Engineer: A histidine on one of the target's strands pairs its backbone with our nanobody's CDR3 loop. The target is a Flavobacterium endonuclease, possibly just one domain of it.

Target: MFQTVGEHNYFVYILTNKSKSVLYIGFTTNLKDRLHFHQNQEAHSKSFTARYNCFYLIYWEHYTDVQLAIDRETQLKKWSRIKKDDLINKINPDWRFLNEEI

Starting binder: QVQLVESGGGLVQAGGSLRLSCAASESIDSFFNMGWFRQAPGPEREFVATIRMFDDTTYYRNSVKGRFTISRDNAKNTVYLQMNNMKPEDTAVYYCAAVNRGFVDNPKFYKYWGQGTQVTVSS

Here is the predicted structure of the unmutated complex.
């Protein structure tokens, strides 16, 4: 866990489904707990991540300043799929699922 | 072994300008983020500025916004910090740092560090 005691922790992250066809951009103060929540949603949930089985972490950024994180989440949500793919390909070229590494 | 070497520190009068350079021993495109941190007398290094290698997105500590600019030159494997309108409170040892993970503004998680360069702002 990359969360530090006595400091603010903000995460902007990208999830994908198993076939890597769909991307979800999220923001949270506790990435590990949030990933657990995504994976344990009921099948009939109306959320995007439950509907598309979008449970696999492929990218994340960590901040101590909430405004930096909010601005980044907003920026990423405006990007084209191609631009998001370019980012992921640079940092995680094998598109490995990082869920057990955090 | 990654090496980061800062240069350009020194003495400057309040209101003046100084440009720091950080030369890397390998391609700076291999990092996720590079940035500048500083340490005045006290326990911890504080965030100054970060640049994301993928898209040149920049992030600044609030107290330096509008005065400091982080930039890079890939051909020279170098990241810069242009410091304008300097104040006595900017006096510190400035460190260049790099990381291969999604950390932006927390010095505890930066993996590679230079040895630092002293910046002193006189009134």
């Amino acid at each position: 866990m990359f969360q530090t005691v006595g400091e603010h922790n903000y995460f902007v992250y990208i999830l994908t489904n198993k076939s890597k066809s769909v991307l979800y951009i999220g923001f949270t103060t506790n990435l590990k707990d949030r990933l657990h929540f995504h994976q344990n949603q009921e099948a009939h949930s109306k959320s995007f991540t439950a509907r598309y089985n979008c449970f696999y972490l492929i990218y994340w950024e960590h901040y101590t300043d909430v405004q930096l994180a909010i601005d980044r989440e907003t920026q990423l949500k405006k990007w084209s799929r191609i631009k998001k793919d370019d980012l992921i390909n640079k940092i995680n070229p094998d598109w490995r699922f990082l869920n057990e590494e955090i | 072994q990654v090496q980061l070497v800062e240069s350009g520190g020194g003495l400057v009068q309040a209101g003046g300008s100084l440009r720091l350079s950080c030369a890397a021993s390998e391609s700076i495109d291999s990092f996720f983020n590079m940035g500048w941190f500083r340490q005045a007398p006290g326990p911890e290094r504080e965030f100054v500025a970060t640049i994301r290698m993928f898209d040149d997105t920049t992030y600044y500590r609030n107290s330096v916004k509008g005065r400091f600019t982080i930039s890079r030159d890939n051909a020279k494997n170098t990241v810069y910090l242009q410091m304008n309108n300097m104040k006595p409170e900017d006096t510190a040892v400035y460190y260049c740092a790099a990381v291969n993970r999604g950390f932006v503004d927390n010095p505890k998680f930066y993996k590679y560090w230079g040895q630092g360069t002293q910046v002193t702002v006189s009134s």

Analyst: The structures and binding effects here are all model predictions, and experiments might show otherwise.

Engineer: Binder Tyr59 hydrogen-bonds to target Tyr63 and touches Leu68. What is the impact of changing tyrosine 59 to arginine?

Analyst: Negative, the predictions say. No reliable pose emerges; a flexible, charged chain may be a poor substitute for the ring.

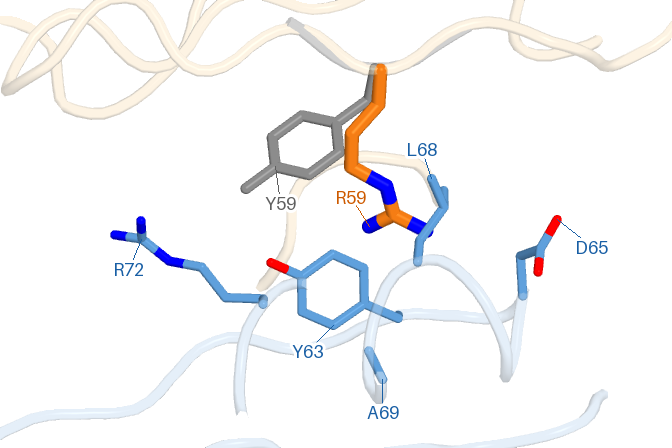
Tyrosine 59 to arginine, laid onto the earlier pose, with the old side chain gray, the new orange, and target Tyr63, Leu68 and Arg72 blue. Throughout, dashed lines are the polar contacts of just the one model drawn; a bond that most other predictions lack is treated as absent in the text.

Engineer: Binder Phe32 touches target Tyr59, Glu61 and Ile91, while binder Gly102 pairs backbones with target His62. Is phenylalanine 32 to tryptophan, with glycine 102 to alanine, favourable?

Analyst: No, it is predicted to be unfavourable, with placement uncertain. Either larger residue might crowd the interface.

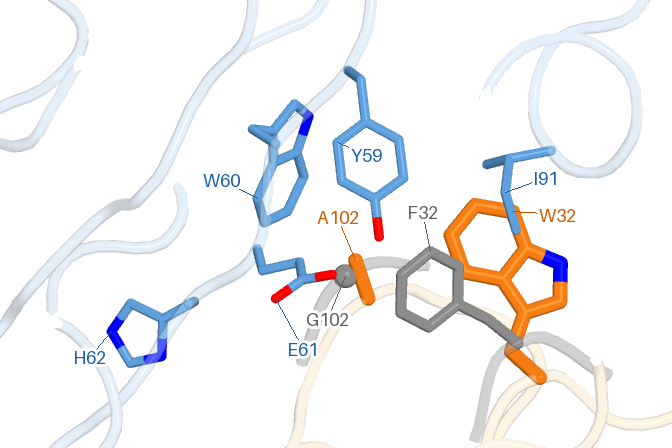
Phenylalanine 32 to tryptophan and glycine 102 to alanine, near target Tyr59, His62 and Ile91.

Engineer: Binder Phe103 rests against target Phe2, Trp60 and His62. Does phenylalanine 103 to proline cost anything?

Analyst: Yes, predicted binding falls, and no clear pose remains. That aromatic patch probably prefers an aromatic partner.

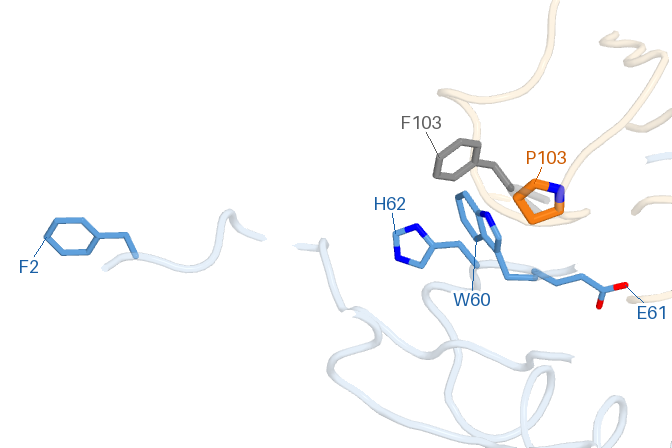
Phenylalanine 103 to proline, near target Phe2, Trp60 and His62.

Engineer: Suppose we change tyrosine 59 to glutamate, phenylalanine 103 to threonine and valine 104 to tyrosine. The valine pairs backbones with target His62 and touches Tyr63. Which way does binding move?

Analyst: Downward in the model, without a dependable pose. Losing the original rings may contribute, but no change is isolated.

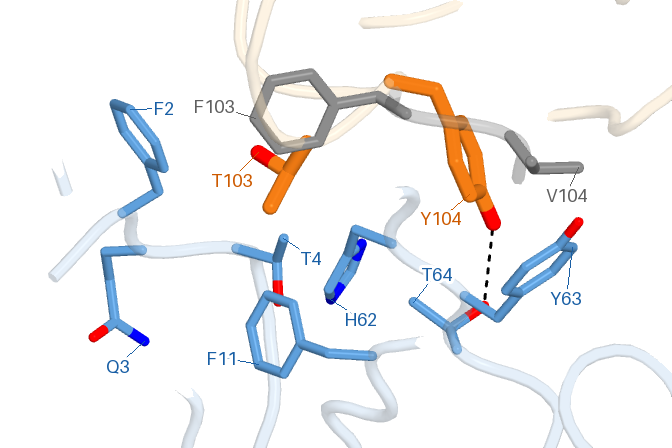
Phenylalanine 103 to threonine and valine 104 to tyrosine, near target Phe2, His62 and Tyr63.

Engineer: Binder Asp105 hydrogen-bonds to target Thr64 and the backbone of Thr64 and Asp65. What is the effect of aspartate 105 to histidine, with phenylalanine 32 to leucine?

Analyst: Negative, as computed, and the pose is unresolved. Histidine may fit those backbone groups less well than a compact carboxylate, though leucine could also be responsible.

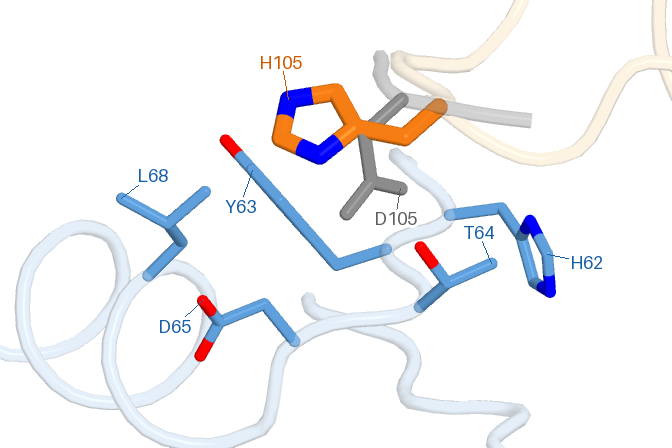
Aspartate 105 to histidine, near target Thr64 and Asp65.

Engineer: Is it favourable to combine asparagine 100 to threonine, glycine 102 to proline and valine 104 to isoleucine? The asparagine has no lasting contact; the others pair with target His62.

Analyst: Yes, predicted binding improves, and this becomes the best design so far. The pairing survives, proline adds contact with target Trp60 and Glu61, and isoleucine keeps Tyr63. Threonine stays unengaged. The added packing may outweigh losses elsewhere, including binder Arg52's hydrogen bond to target Tyr59.

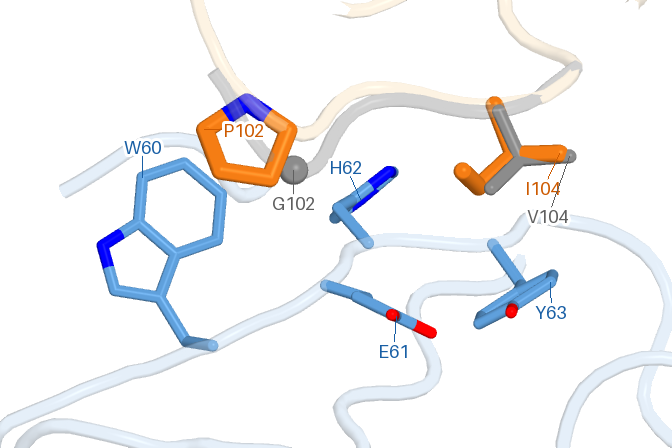
Glycine 102 to proline and valine 104 to isoleucine, near target Trp60, His62 and Tyr63.

Engineer: With that proline against target Trp60 and Glu61, does proline 102 to phenylalanine cost us binding?

Analyst: No, the model shows a gain, so it carries forward. Phenylalanine keeps target Trp60 and the His62 pairing, while binder Asp55 gains a salt bridge to target Arg72. A flat ring plausibly suits the tryptophan.

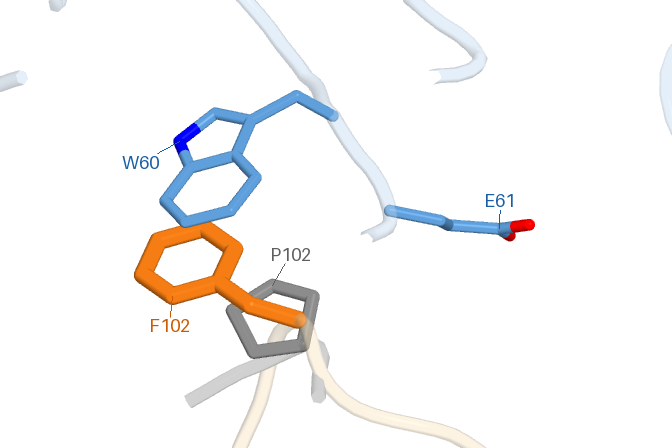
Proline 102 to phenylalanine, near target Trp60 and Glu61.

Engineer: If that ring on target Trp60 is replaced, changing phenylalanine 102 to isoleucine, where does binding go?

Analyst: Sharply downward in the predictions, with no trustworthy pose. Since glycine, proline and phenylalanine all fit, branching right beside the paired backbone may be the trouble.

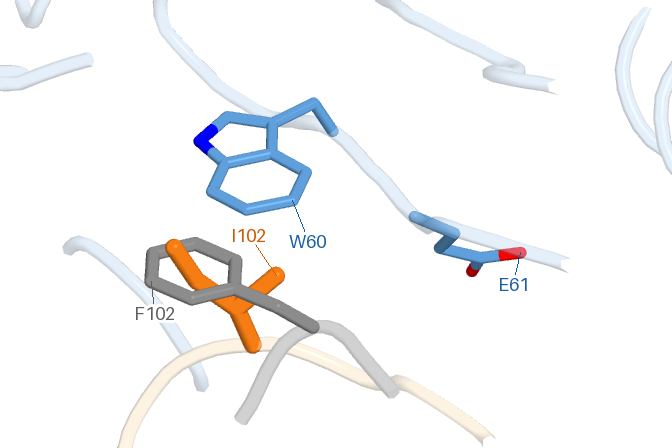
Phenylalanine 102 to isoleucine, near target Trp60 and Glu61.

Engineer: Binder Asp29's backbone hydrogen-bonds to target Lys90, and binder Arg52 forms a salt bridge with target Glu61, near Arg72. How would you describe aspartate 29 to glutamate, arginine 52 to glutamine and phenylalanine 103 to glutamate together?

Analyst: Strongly negative, as modelled. Placement is uncertain, but a charge facing the target's aromatic patch is one suspect.

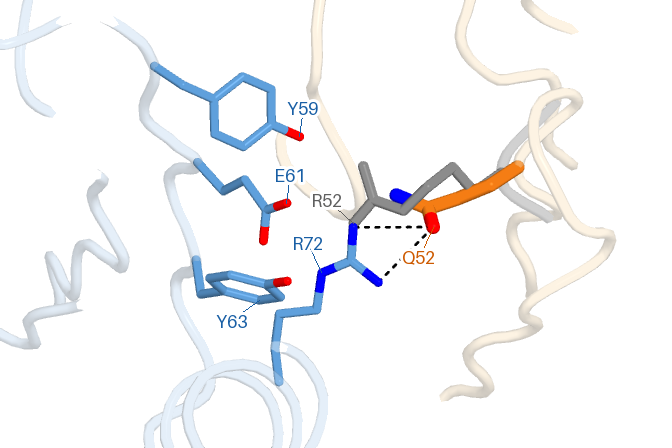
Arginine 52 to glutamine, near target Glu61 and Arg72.

Engineer: Binder Phe54 lies against target Trp79, Asp86, Leu87 and Lys90. Is phenylalanine 54 to glutamine, with arginine 52 to asparagine, favourable?

Analyst: No, predicted binding is far weaker, and no pose settles. Glutamine may be too polar there, although the salt-bridging arginine goes too.

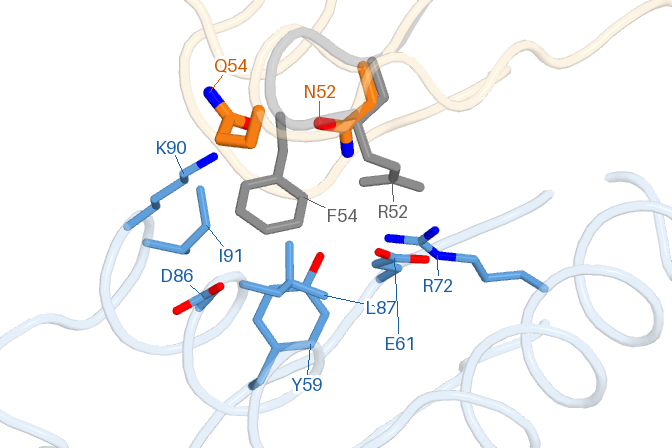
Phenylalanine 54 to glutamine and arginine 52 to asparagine, near target Glu61, Leu87 and Lys90.

Engineer: Binder Phe109 touches target Thr4. Is there a cost to changing phenylalanine 109 to glycine?

Analyst: No, there is a large predicted gain, making this the best design so far. Glycine has no steady contact. Binder Asn106 gains target His62, while binder Asp55 loses target Arg72 and Trp79. These contacts hardly explain the gain; perhaps the loop settles more easily.

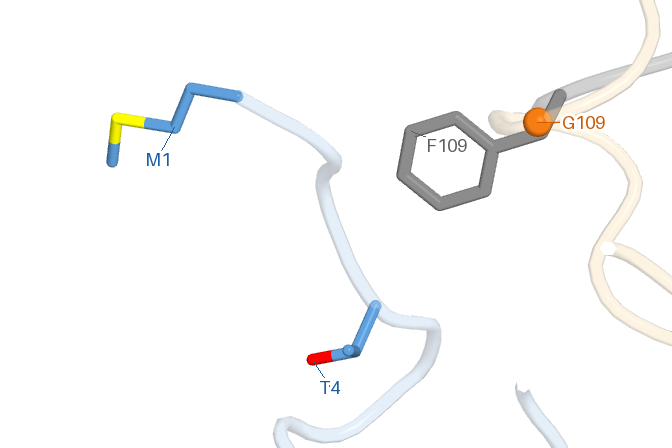
Phenylalanine 109 to glycine, near target Met1 and Thr4.

Engineer: Binder Ile104 and Asp105 hold the target from His62 to Asp65. Which way do isoleucine 104 to glycine and aspartate 105 to leucine move binding?

Analyst: Far downward, by prediction, leaving no credible pose. Lost packing and lost side-chain hydrogen bonds could both matter.

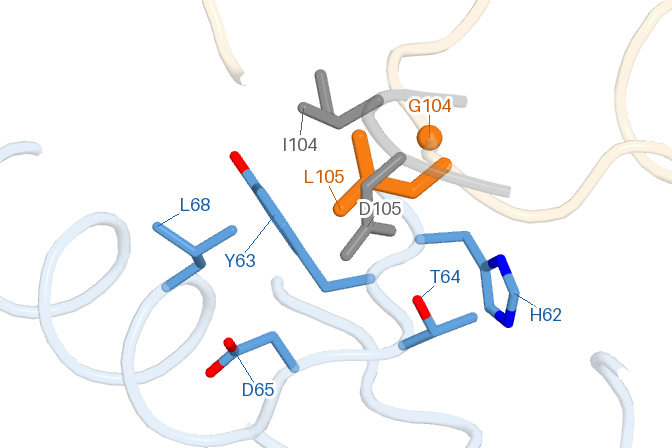
Isoleucine 104 to glycine and aspartate 105 to leucine, near target Tyr63, Thr64 and Asp65.

Engineer: Binder Phe32 now touches target Glu61 and Ile91, and binder Phe54 still covers target Trp79 and Leu87. What impact do phenylalanine 32 to leucine and phenylalanine 54 to valine have?

Analyst: A heavily negative one in the model. The pose is unclear; the smaller side chains may leave gaps.

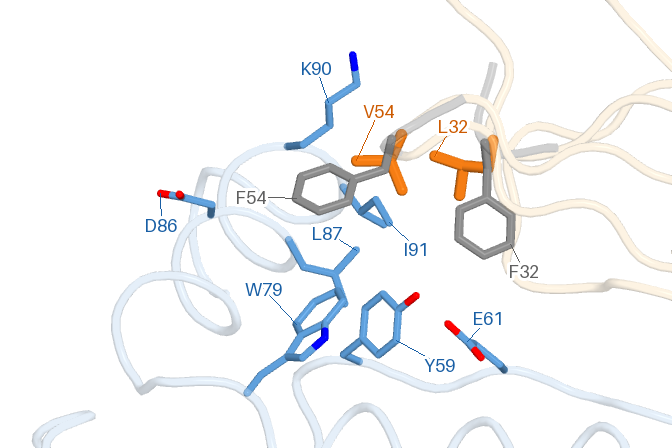
Phenylalanine 32 to leucine and phenylalanine 54 to valine, near target Trp79, Leu87 and Ile91.

Engineer: Binder Lys108 only grazes target Val5. Is lysine 108 to serine, with phenylalanine 54 to tyrosine, favourable?

Analyst: No, computed binding weakens. Tyrosine keeps target Leu87 and Lys90 but loses Trp79 and Asp86, and serine makes no lasting contact. The hydroxyl may displace the ring, though serine's share is unknown.

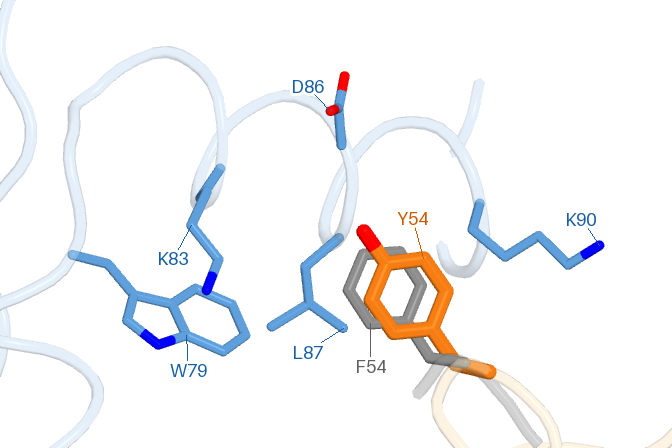
Phenylalanine 54 to tyrosine, near target Trp79, Leu87 and Lys90.

Engineer: Binder Arg52 now bonds to target Tyr59, Tyr63 and Glu61, close to Arg72; binder Phe103 touches target Phe2 and His62. Do arginine 52 to leucine and phenylalanine 103 to tyrosine cost anything?

Analyst: No, predicted binding rises, and both are kept. Leucine just brushes target Arg72. Tyrosine hydrogen-bonds to target Gln3's backbone and touches Trp60 and His62, while binder Thr57 gains a hydrogen bond to target Gln75. The new bonds, relief of arginine repulsion, or both may help.

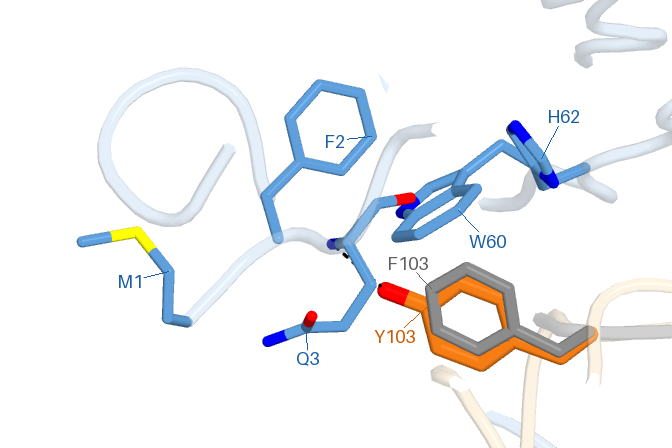
Phenylalanine 103 to tyrosine, near target Gln3, Trp60 and His62.

Engineer: Binder Phe54 now also reaches target Lys83, and binder Asn106 touches target His62 and Thr64. Where does binding go with phenylalanine 54 to leucine and asparagine 106 to serine?

Analyst: Downward, as predicted. Leucine retains only target Leu87 and Lys90, and serine scarcely reaches its partners, so both may be too small.

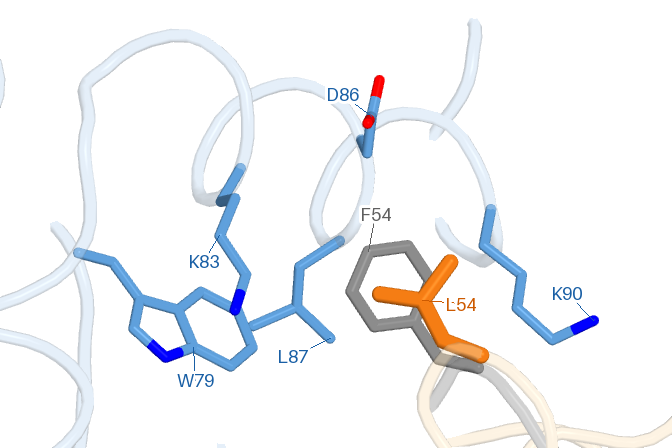
Phenylalanine 54 to leucine, near target Trp79, Lys83 and Leu87.

Engineer: Which design is best overall?

Analyst: The one carrying Leu52, Thr100, Phe102, Tyr103, Ile104 and Gly109, with a confidently modelled interface and far better predicted binding than the start.

Final binder: QVQLVESGGGLVQAGGSLRLSCAASESIDSFFNMGWFRQAPGPEREFVATILMFDDTTYYRNSVKGRFTISRDNAKNTVYLQMNNMKPEDTAVYYCAAVTRFYIDNPKGYKYWGQGTQVTVSS

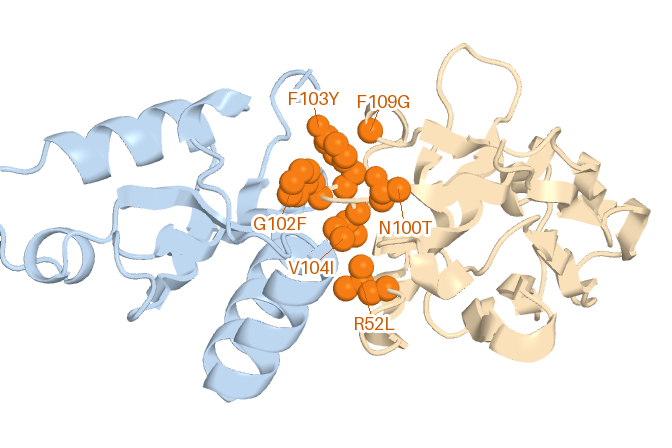
The final complex, with the target pale blue, the binder pale orange and side chains differing from the start as orange spheres.

Engineer: What does this target want from a binder?

Analyst: The predictions favour backbone pairing between target His62 and binder positions 102 and 104, with aromatics at 102 and 103 against target Trp60 and isoleucine at 104 against target Tyr63. They also favour keeping binder Asp105 for target Thr64 and Asp65, binder Tyr59 for target Tyr63 and Leu68, binder Phe32 for target Ile91, and binder Phe54 for target Trp79 and Leu87. Glycine beats phenylalanine at binder position 109, and the salt bridge from 52 appears dispensable.

In the binder, they disfavour arginine at 59, isoleucine at 102 and losing the aromatic ring at 103. Replacing Phe32, Phe54 or Asp105 also looks risky, though that evidence comes only from combined changes.